Mutating a minibinder against ferrous iron transport protein A

The target is ferrous iron transport protein A from the Cyanobacteriota/Melainabacteria group.

Target sequence: MTLSEAKDGQWFIVERTTSDDITYQALRFGIGEGSRIQVQKNIPGGPIIISKNQLEIAIGRQLANFIEVSHSDLEGKSKK

Starting binder sequence: DEEDREIIERIIAKVLGGSDAIHKLLSYEEDGEVMFALGAGRISERELEELLRELRREGFDYKVYPGLDYPFSHYILIRRAR

The predicted pose of the binder on its target:
């Protein structure tokens, strides 16, 4: 699923990012493949606010479509 | 909320009207309260500081996030202060 589909309060593992520019900028905030993040707010028509290691950042909705994630806290076991 | 949007737009024009800064203001509802999200790009640290000062002067609370939303580098979530 993509980050743009995430619901408030859910935890995710970042599986991949499909744009080099986005990947580079996300790494500056410590966010890359394998990162565990929590969605704080999915603002309708606006950004998705996420947190990692107590840092909070805003991800643009169009950008969130390029970030593939899997649920961490519910199914958690991505090794399946 | 219409009045709040107009106030926020006047602050944006005052602070950013003479610069290369870009912005997008949207409103949304959270728990029955009208909220605002202001995306801002090409904004200097001084301009951001002035924006936040003007928002507080007009009785708003805010929280600033760094943004990954080209061309916006920041998002500011704004609500009427309690």
């Amino acid at each position: 699923m993509t980050l743009s589909e995430a619901k408030d309060g859910q935890w995710f593992i970042v599986e991949r990012t499909t744009s080099d520019d986005i990947t580079y900028q996300a790494l500056r905030f410590g966010i890359g493949e394998g990162s565990r993040i929590q969605v704080q707010k999915n603002i309708p028509g606006g950004p998705i606010i996420i947190s990692k290691n107590q840092l909070e950042i805003a991800i643009g909705r169009q950008l969130a479509n390029f970030i593939e994630v899997s649920h961490s806290d519910l199914e958690g076991k991505s090794k399946k | 909320d219409e009045e709040d949007r107009e106030i926020i737009e006047r602050i944006i024009a005052k602070v950013l009207g003479g610069s290369d800064a870009i912005h997008k203001l949207l409103s949304y509802e959270e728990d029955g309260e009208v909220m605002f999200a202001l995306g801002a790009g090409r904004i200097s640290e001084r301009e951001l500081e002035e924006l936040l000062r003007e928002l507080r002067r007009e009785g708003f609370d805010y929280k600033v996030y760094p943004g990954l939303d080209y061309p916006f580098s920041h998002y500011i979530l704004i609500r009427r202060a309690r």

Every structure and binding effect described here is computed, and none is measured.

Step 1. Y28, on the binder's first strand, rests against target I43. What is the expected binding outcome of Y28I? Prediction: probably diminished binding, so the starting design remains the parent, the design on which the next mutations are made. I28 still meets target I43, but binder L77 loses that residue and binder P66 loses target I57. A shorter, branched side chain may seat the binder's sheet less well than tyrosine's broad ring.

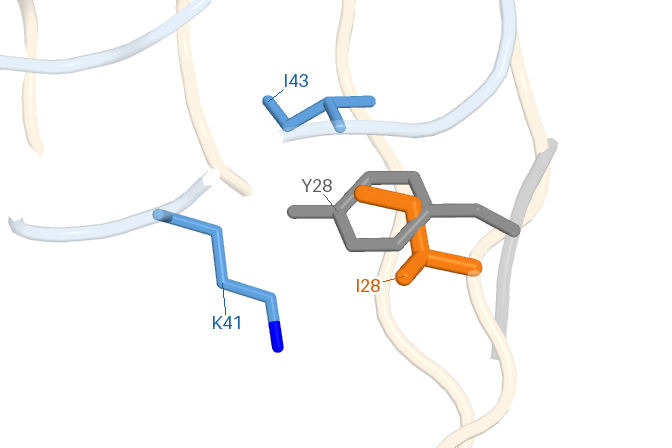
Y28I beside target K41 and I43, with the old side chain in gray, the new one in orange and target residues in blue. In every panel, a dashed line is a polar contact in that particular model; the text goes by what most predictions agree on, which may be fewer bonds.

Step 2. Binder Y75, on the fourth strand, lies against target P47 and A58. Is Y75W an upgrade over the parent for binding? Prediction: yes, an upgrade, and it is carried forward. W75 keeps both partners, while binder A37 gains target I43 and binder L68 gains target L63. The hydrogen bond to the backbone of target G60 passes from binder L68 to D69. The larger ring plausibly settles this parent better on a nonpolar patch.

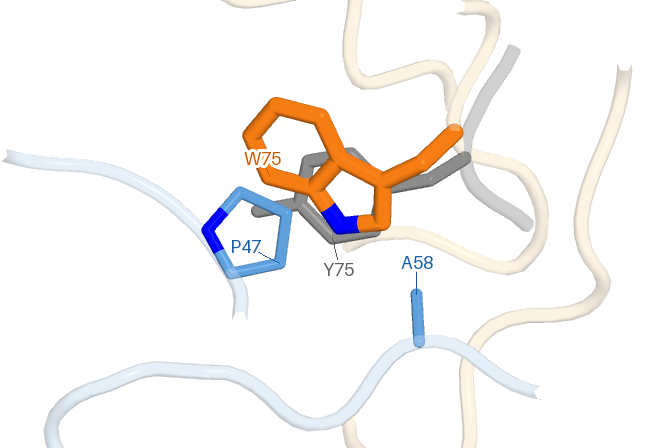
Y75W with target P47 and A58.

Step 3. Binder G67, on the third strand, grazes target A58; loop residue D69 bonds to target G60 and touches L63; and binder L77, on the fourth strand, covers target K41 and I43. Do G67I, D69W and L77T render the binder less effective at binding? Prediction: yes, far less effective, and the parent stays. I67 gains contact with target P47 and A58, but W69 only skims target L63, T77 only skims target I49, and binder E30 loses its salt bridge to target K41. These losses probably outweigh the gain, though no single mutation can be blamed.

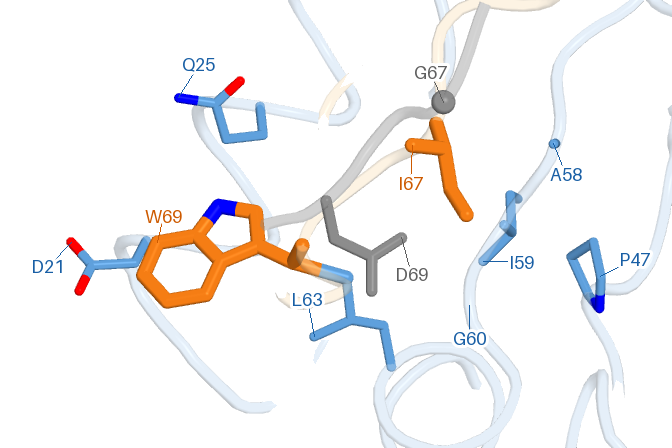
D69W and G67I among target residues including P47, A58, G60 and L63.

Step 4. Binder G67 grazes target A58, while binder E58, in the second helix, and Y70, in a loop, have no lasting target partner. In the model, do E58N, G67A and Y70L tighten or loosen the complex? Prediction: they tighten it, and all three join the parent. A67 lightly touches target F29 and A58, and L70 brushes target Q25. Binder L68 regains its backbone bond to target G60 but leaves I57, while binder D69 now simply rests against G60. Better backbone pairing may explain the gain, but the credit belongs to the group.

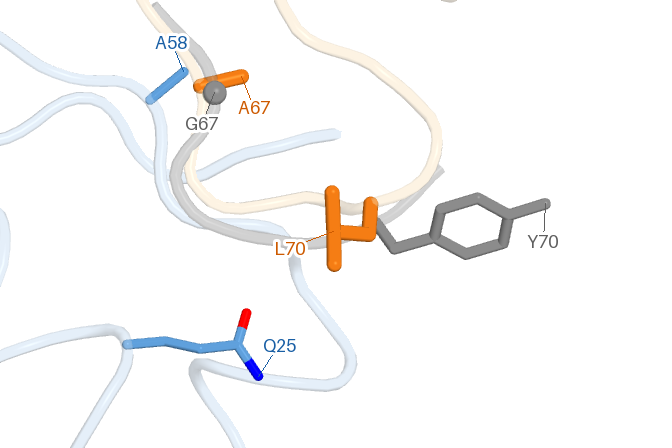
G67A and Y70L with target Q25 and A58.

Step 5. Binder Y28 contacts target I43 and P44, its strand neighbour E30 forms a salt bridge with target K41, and binder W75 covers target P47 and A58. What should we expect of Y28F, E30I and W75F? Prediction: probably greatly diminished binding, so none is kept. F75 reaches target I43 and I49 as well, but F28 loses target P44, and I30 can only lean on target K41. Binder A37, P66 and L77 also shed contacts. Removing the charge pair is a likely cost, although it is not tested alone.

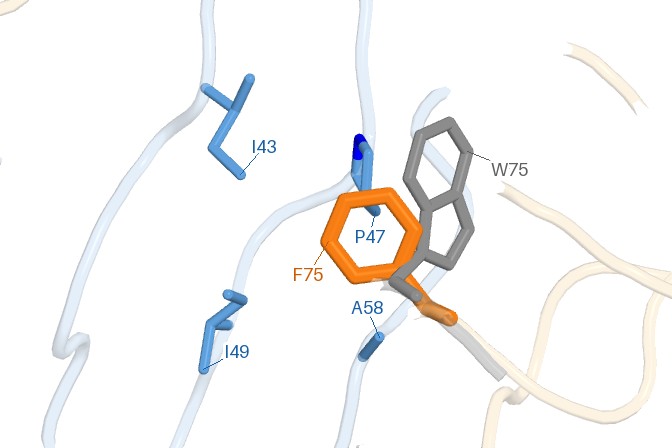
W75F with target I43, P47, I49 and A58.

Step 6. Binder L68, on the third strand, nestles among target Q25, A26, F29, I59 and L63, with backbone hydrogen bonds to target A58 and G60. Binder M35 and H74, on strands, and S44, in a loop, make no consistent contact. Are M35H, S44T, L68M and H74I an upgrade for binding? Prediction: no, a sideways move, and the parent is retained. M68 reproduces leucine's contacts, and the other three stay off the target. Flexible, nonpolar methionine appears to fit the same pocket.

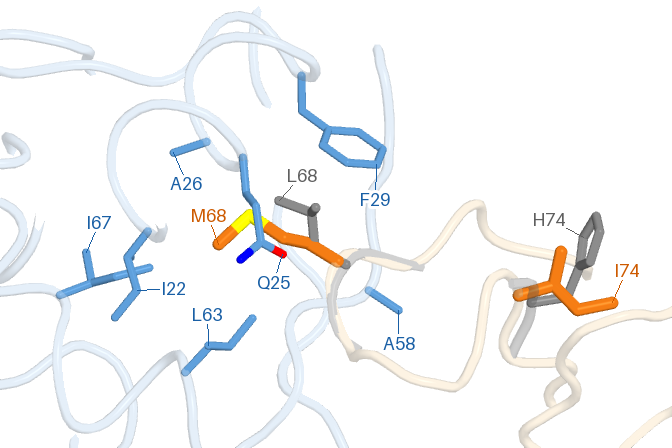
L68M and H74I, with target residues including Q25, A26, F29 and L63.

Step 7. Binder L68 still occupies that pocket, and D1, at the start of the chain, has no regular target partner. Do D1S and L68M make the binder less effective? Prediction: no, more effective, and both are adopted. M68 keeps the same partners and backbone bonds, S1 stays free, and binder A37 loses target I43. The contacts do not explain the gain. Since L68M also appears in the neutral step 6, the accompanying mutations seem to matter.

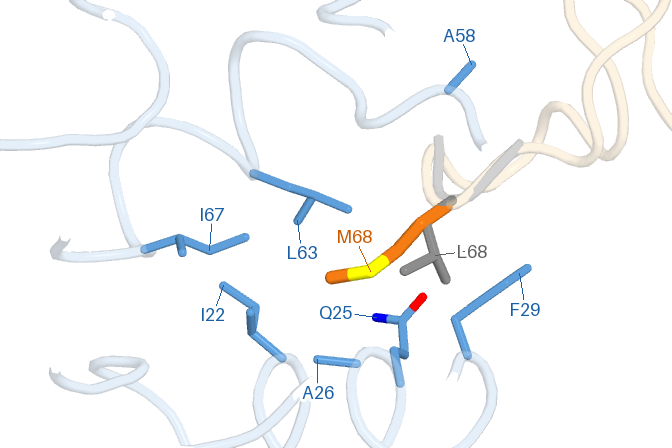
L68M among target residues including Q25, A26, F29, A58 and L63.

Step 8. Binder L26, on the first strand, skims target I43 through G46, while binder M68 sits among target Q25, A26, F29, I59 and L63. Do L26Y and M68I tighten or loosen the modelled complex? Prediction: they loosen it greatly and are dropped. Y26 lies against target G45 and G46 and bonds to the G45 backbone. I68 keeps the backbone bonds but exchanges target I59 and L63 for I57. Isoleucine, branching close to the backbone, may fill the pocket poorly, though Y26 could share the blame.

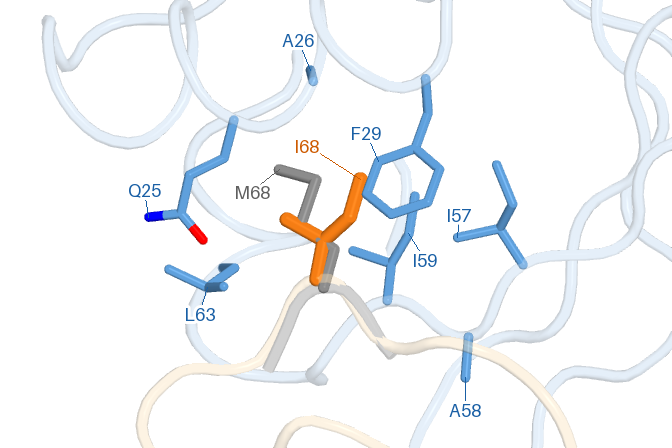
M68I among target residues including F29, I57, I59 and L63.

Step 9. In the binder's loop, D69 rests on target G60 and L70 brushes target Q25. What is the expected outcome of D69L and L70F? Prediction: probably much weaker binding, leaving the parent in place. L69 meets target Q25 and L63, F70 finds no stable partner, and binder K24 gains a bond to the backbone of target G45. However, binder M68 loses its backbone bond to target G60, and binder P66 loses target I57. The more hydrophobic loop may disturb the strand pairing beside it.

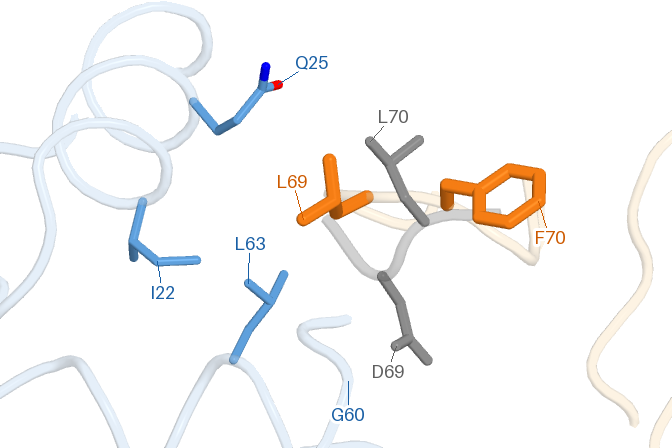
D69L and L70F with target I22, Q25, G60 and L63.

Step 10. Binder W75 covers target P47 and A58, binder L70 brushes target Q25, and the binder's own I43 and E45, in a loop and the second helix, lie outside the interface. Do I43V, E45K, L70E and W75Y upgrade binding? Prediction: no, this is a sideways move and is not kept. Y75 and E70 preserve the earlier contacts, and V43 and K45 add none. Tryptophan's advantage in step 2 may depend on its surroundings, or the other mutations may offset its removal.

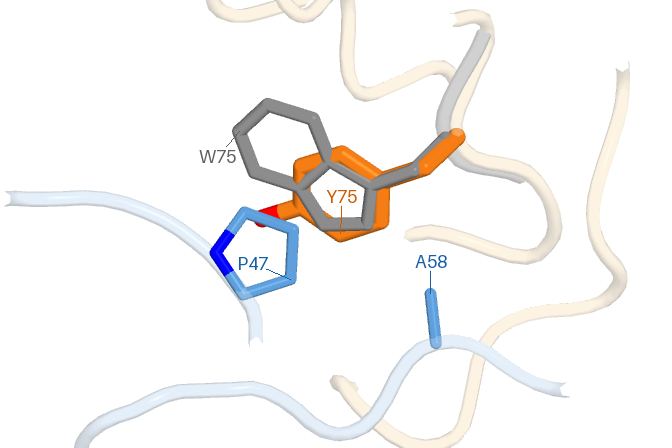
W75Y with target P47 and A58.

Step 11. Binder Y28 contacts target I43 and P44, while binder P66, on the third strand, touches target I57 and pairs with the backbone of A58. Do Y28V and P66R leave the binder less effective? Prediction: yes, less effective, so the parent stands. V28 only grazes target K41 and I43, and R66 keeps the backbone bond but loses target I57. Reduced nonpolar contact at either position could account for the decline.

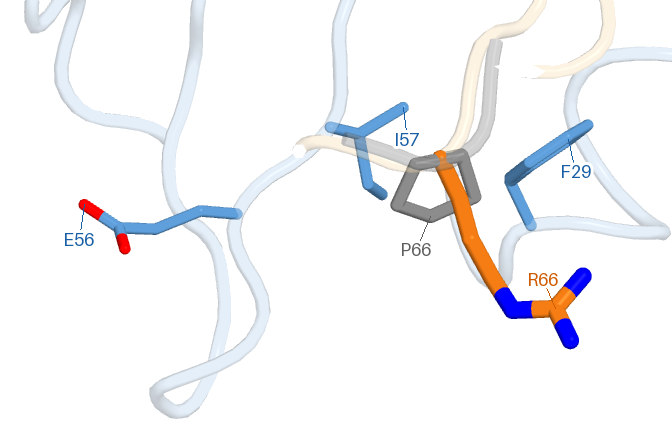
P66R with target F29, E56 and I57.

Step 12. Binder I7 and A13 in the first helix, E45 in the second and P71 in a loop all lack persistent target contacts. Do I7E, A13E, E45K and P71M tighten or loosen the modelled complex? Prediction: they tighten it, and all four enter the parent. None of the new residues engages the target, but binder L70 now settles against target Q62 and L63. Replacing the adjacent proline may free the loop to do so, although the altered surface charges could also contribute.

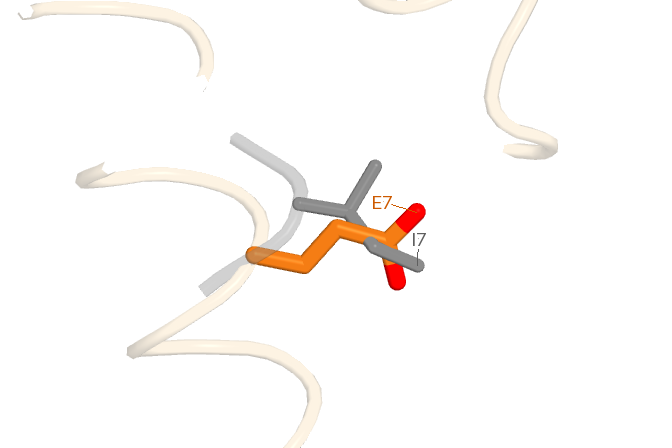
I7E, with no target residue near enough to be drawn.

Step 13. Binder K63, on the third strand, forms a salt bridge with target E56; binder W75 covers target P47 and A58; and G18, in a binder loop, has no lasting partner. What binding outcome do we expect from G18S, K63T and W75Y? Prediction: probably about unchanged, and the parent is kept. T63 loses the bridge, S18 stays uninvolved, Y75 holds both partners, and binder Y65 gains target A58. This bridge may contribute little, or the new contact may compensate for it.

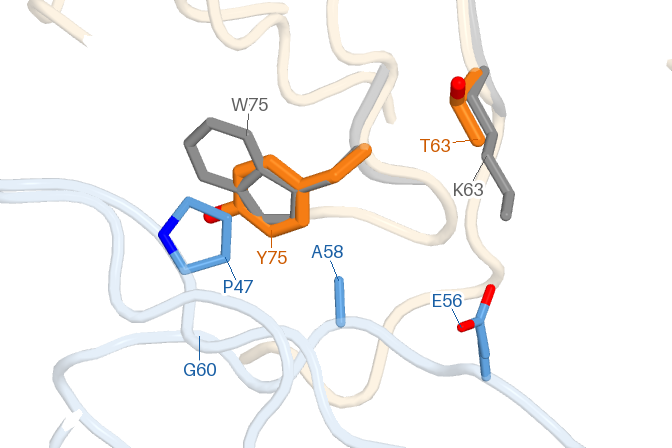
W75Y and K63T with target P47, E56, A58 and G60.

Step 14. Binder A67 lightly touches target F29 and A58, and binder D69 rests on target G60. Are A67E and D69T an upgrade for binding? Prediction: no, a large downgrade, and both are discarded. E67 presses against target A58 and bonds to the G60 backbone, T69 skims target L63, and binder K24 bonds to target G45. Binder M68 loses its backbone bond to target G60, as in step 9, which suggests that new hydrogen bonds need not make up for disturbed strand pairing.

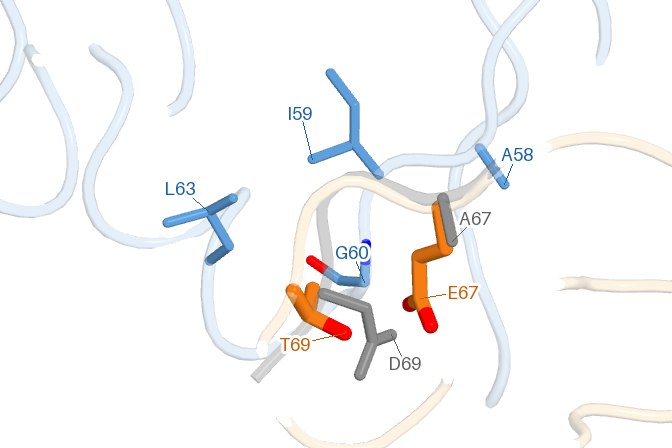
A67E and D69T with target A58, I59, G60 and L63.

Step 15. Binder Y28 now lies across target K41 and I43, while binder A67 grazes target F29 and A58. Do Y28A and A67S render the binder less effective? Prediction: yes, less effective, and neither is retained. S67 keeps the same light contacts, whereas A28 no longer holds on to the target. Loss of the ring is the likelier cause, in line with step 1, though serine's effect is not separated out.

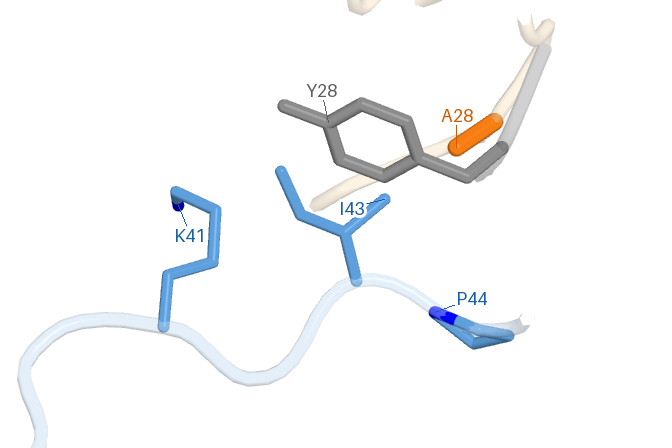
Y28A with target K41, I43 and P44.

Step 16. Binder Y28 contacts target K41 and I43, and binder M68 fills the pocket of target Q25, A26, F29, I59 and L63. Do Y28M and M68Y tighten or loosen the modelled complex? Prediction: they loosen it greatly, and the parent stays. The binder cannot be placed reliably, so no new contacts can be described. Tyrosine may be too bulky for the pocket, and losing the ring at position 28 may add to the cost.

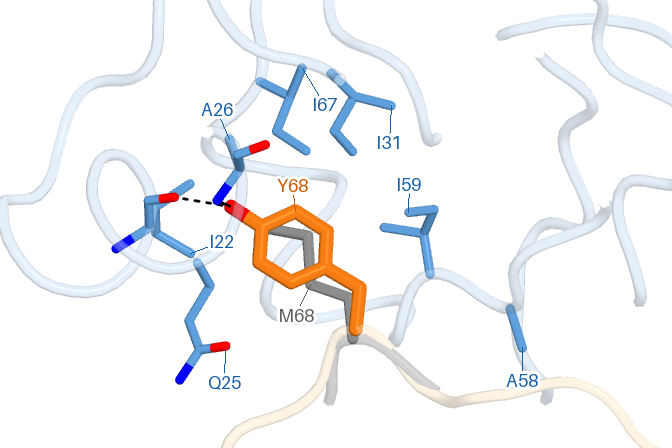
M68Y with target residues including I22, Q25, A26 and I59.

The best design overall comes from step 12 and is predicted to bind far better than the start, with a confidently modelled interface. It carries D1S, I7E, A13E, E45K, E58N, G67A, L68M, Y70L, P71M and Y75W.

Final binder sequence: SEEDREEIERIIEKVLGGSDAIHKLLSYEEDGEVMFALGAGRISKRELEELLRELRRNGFDYKVYPAMDLMFSHWILIRRAR

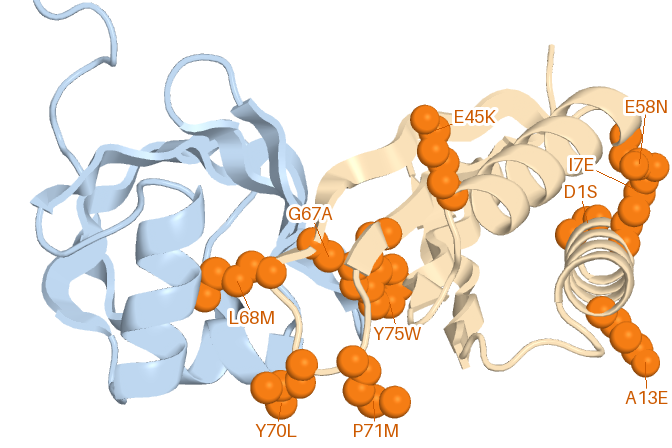
The whole final complex, with the target in pale blue, the binder in pale orange and side chains that differ from the start as orange spheres.

What, then, does this target want from a binder? The predictions favor a strand that pairs with the target's backbone, through binder P66 and M68 to target A58 and through M68 to target G60. At binder position 68 they favor methionine or leucine in the pocket of target Q25, A26, F29, I59 and L63. Around that anchor, the best binder has a small alanine at 67, aspartate at 69, and a leucine at 70 that reaches target Q62 and L63.

Across the binder's sheet, the predictions favor tyrosine at 28 and leucine at 77 over target K41 and I43, with glutamate at 30 pairing with that lysine. Binder position 75 suits a large aromatic over target P47 and A58: tryptophan wins in isolation, though tyrosine is tolerated alongside other mutations. Binder Y65 covers target I49, E56 and I57, and binder A37 touches target I43, but neither is varied. The salt bridge from binder K63 appears dispensable in the one combination tried.

The predictions disfavor replacing binder Y28, putting isoleucine or tyrosine at 68, placing large side chains at 67, and giving up D69, E30 or L77. Most of these warnings come from grouped mutations, so they apply less certainly to any one residue. Repeatedly, contacts added at the expense of the existing pocket, backbone pairing or salt bridge to target K41 come with weaker predicted binding.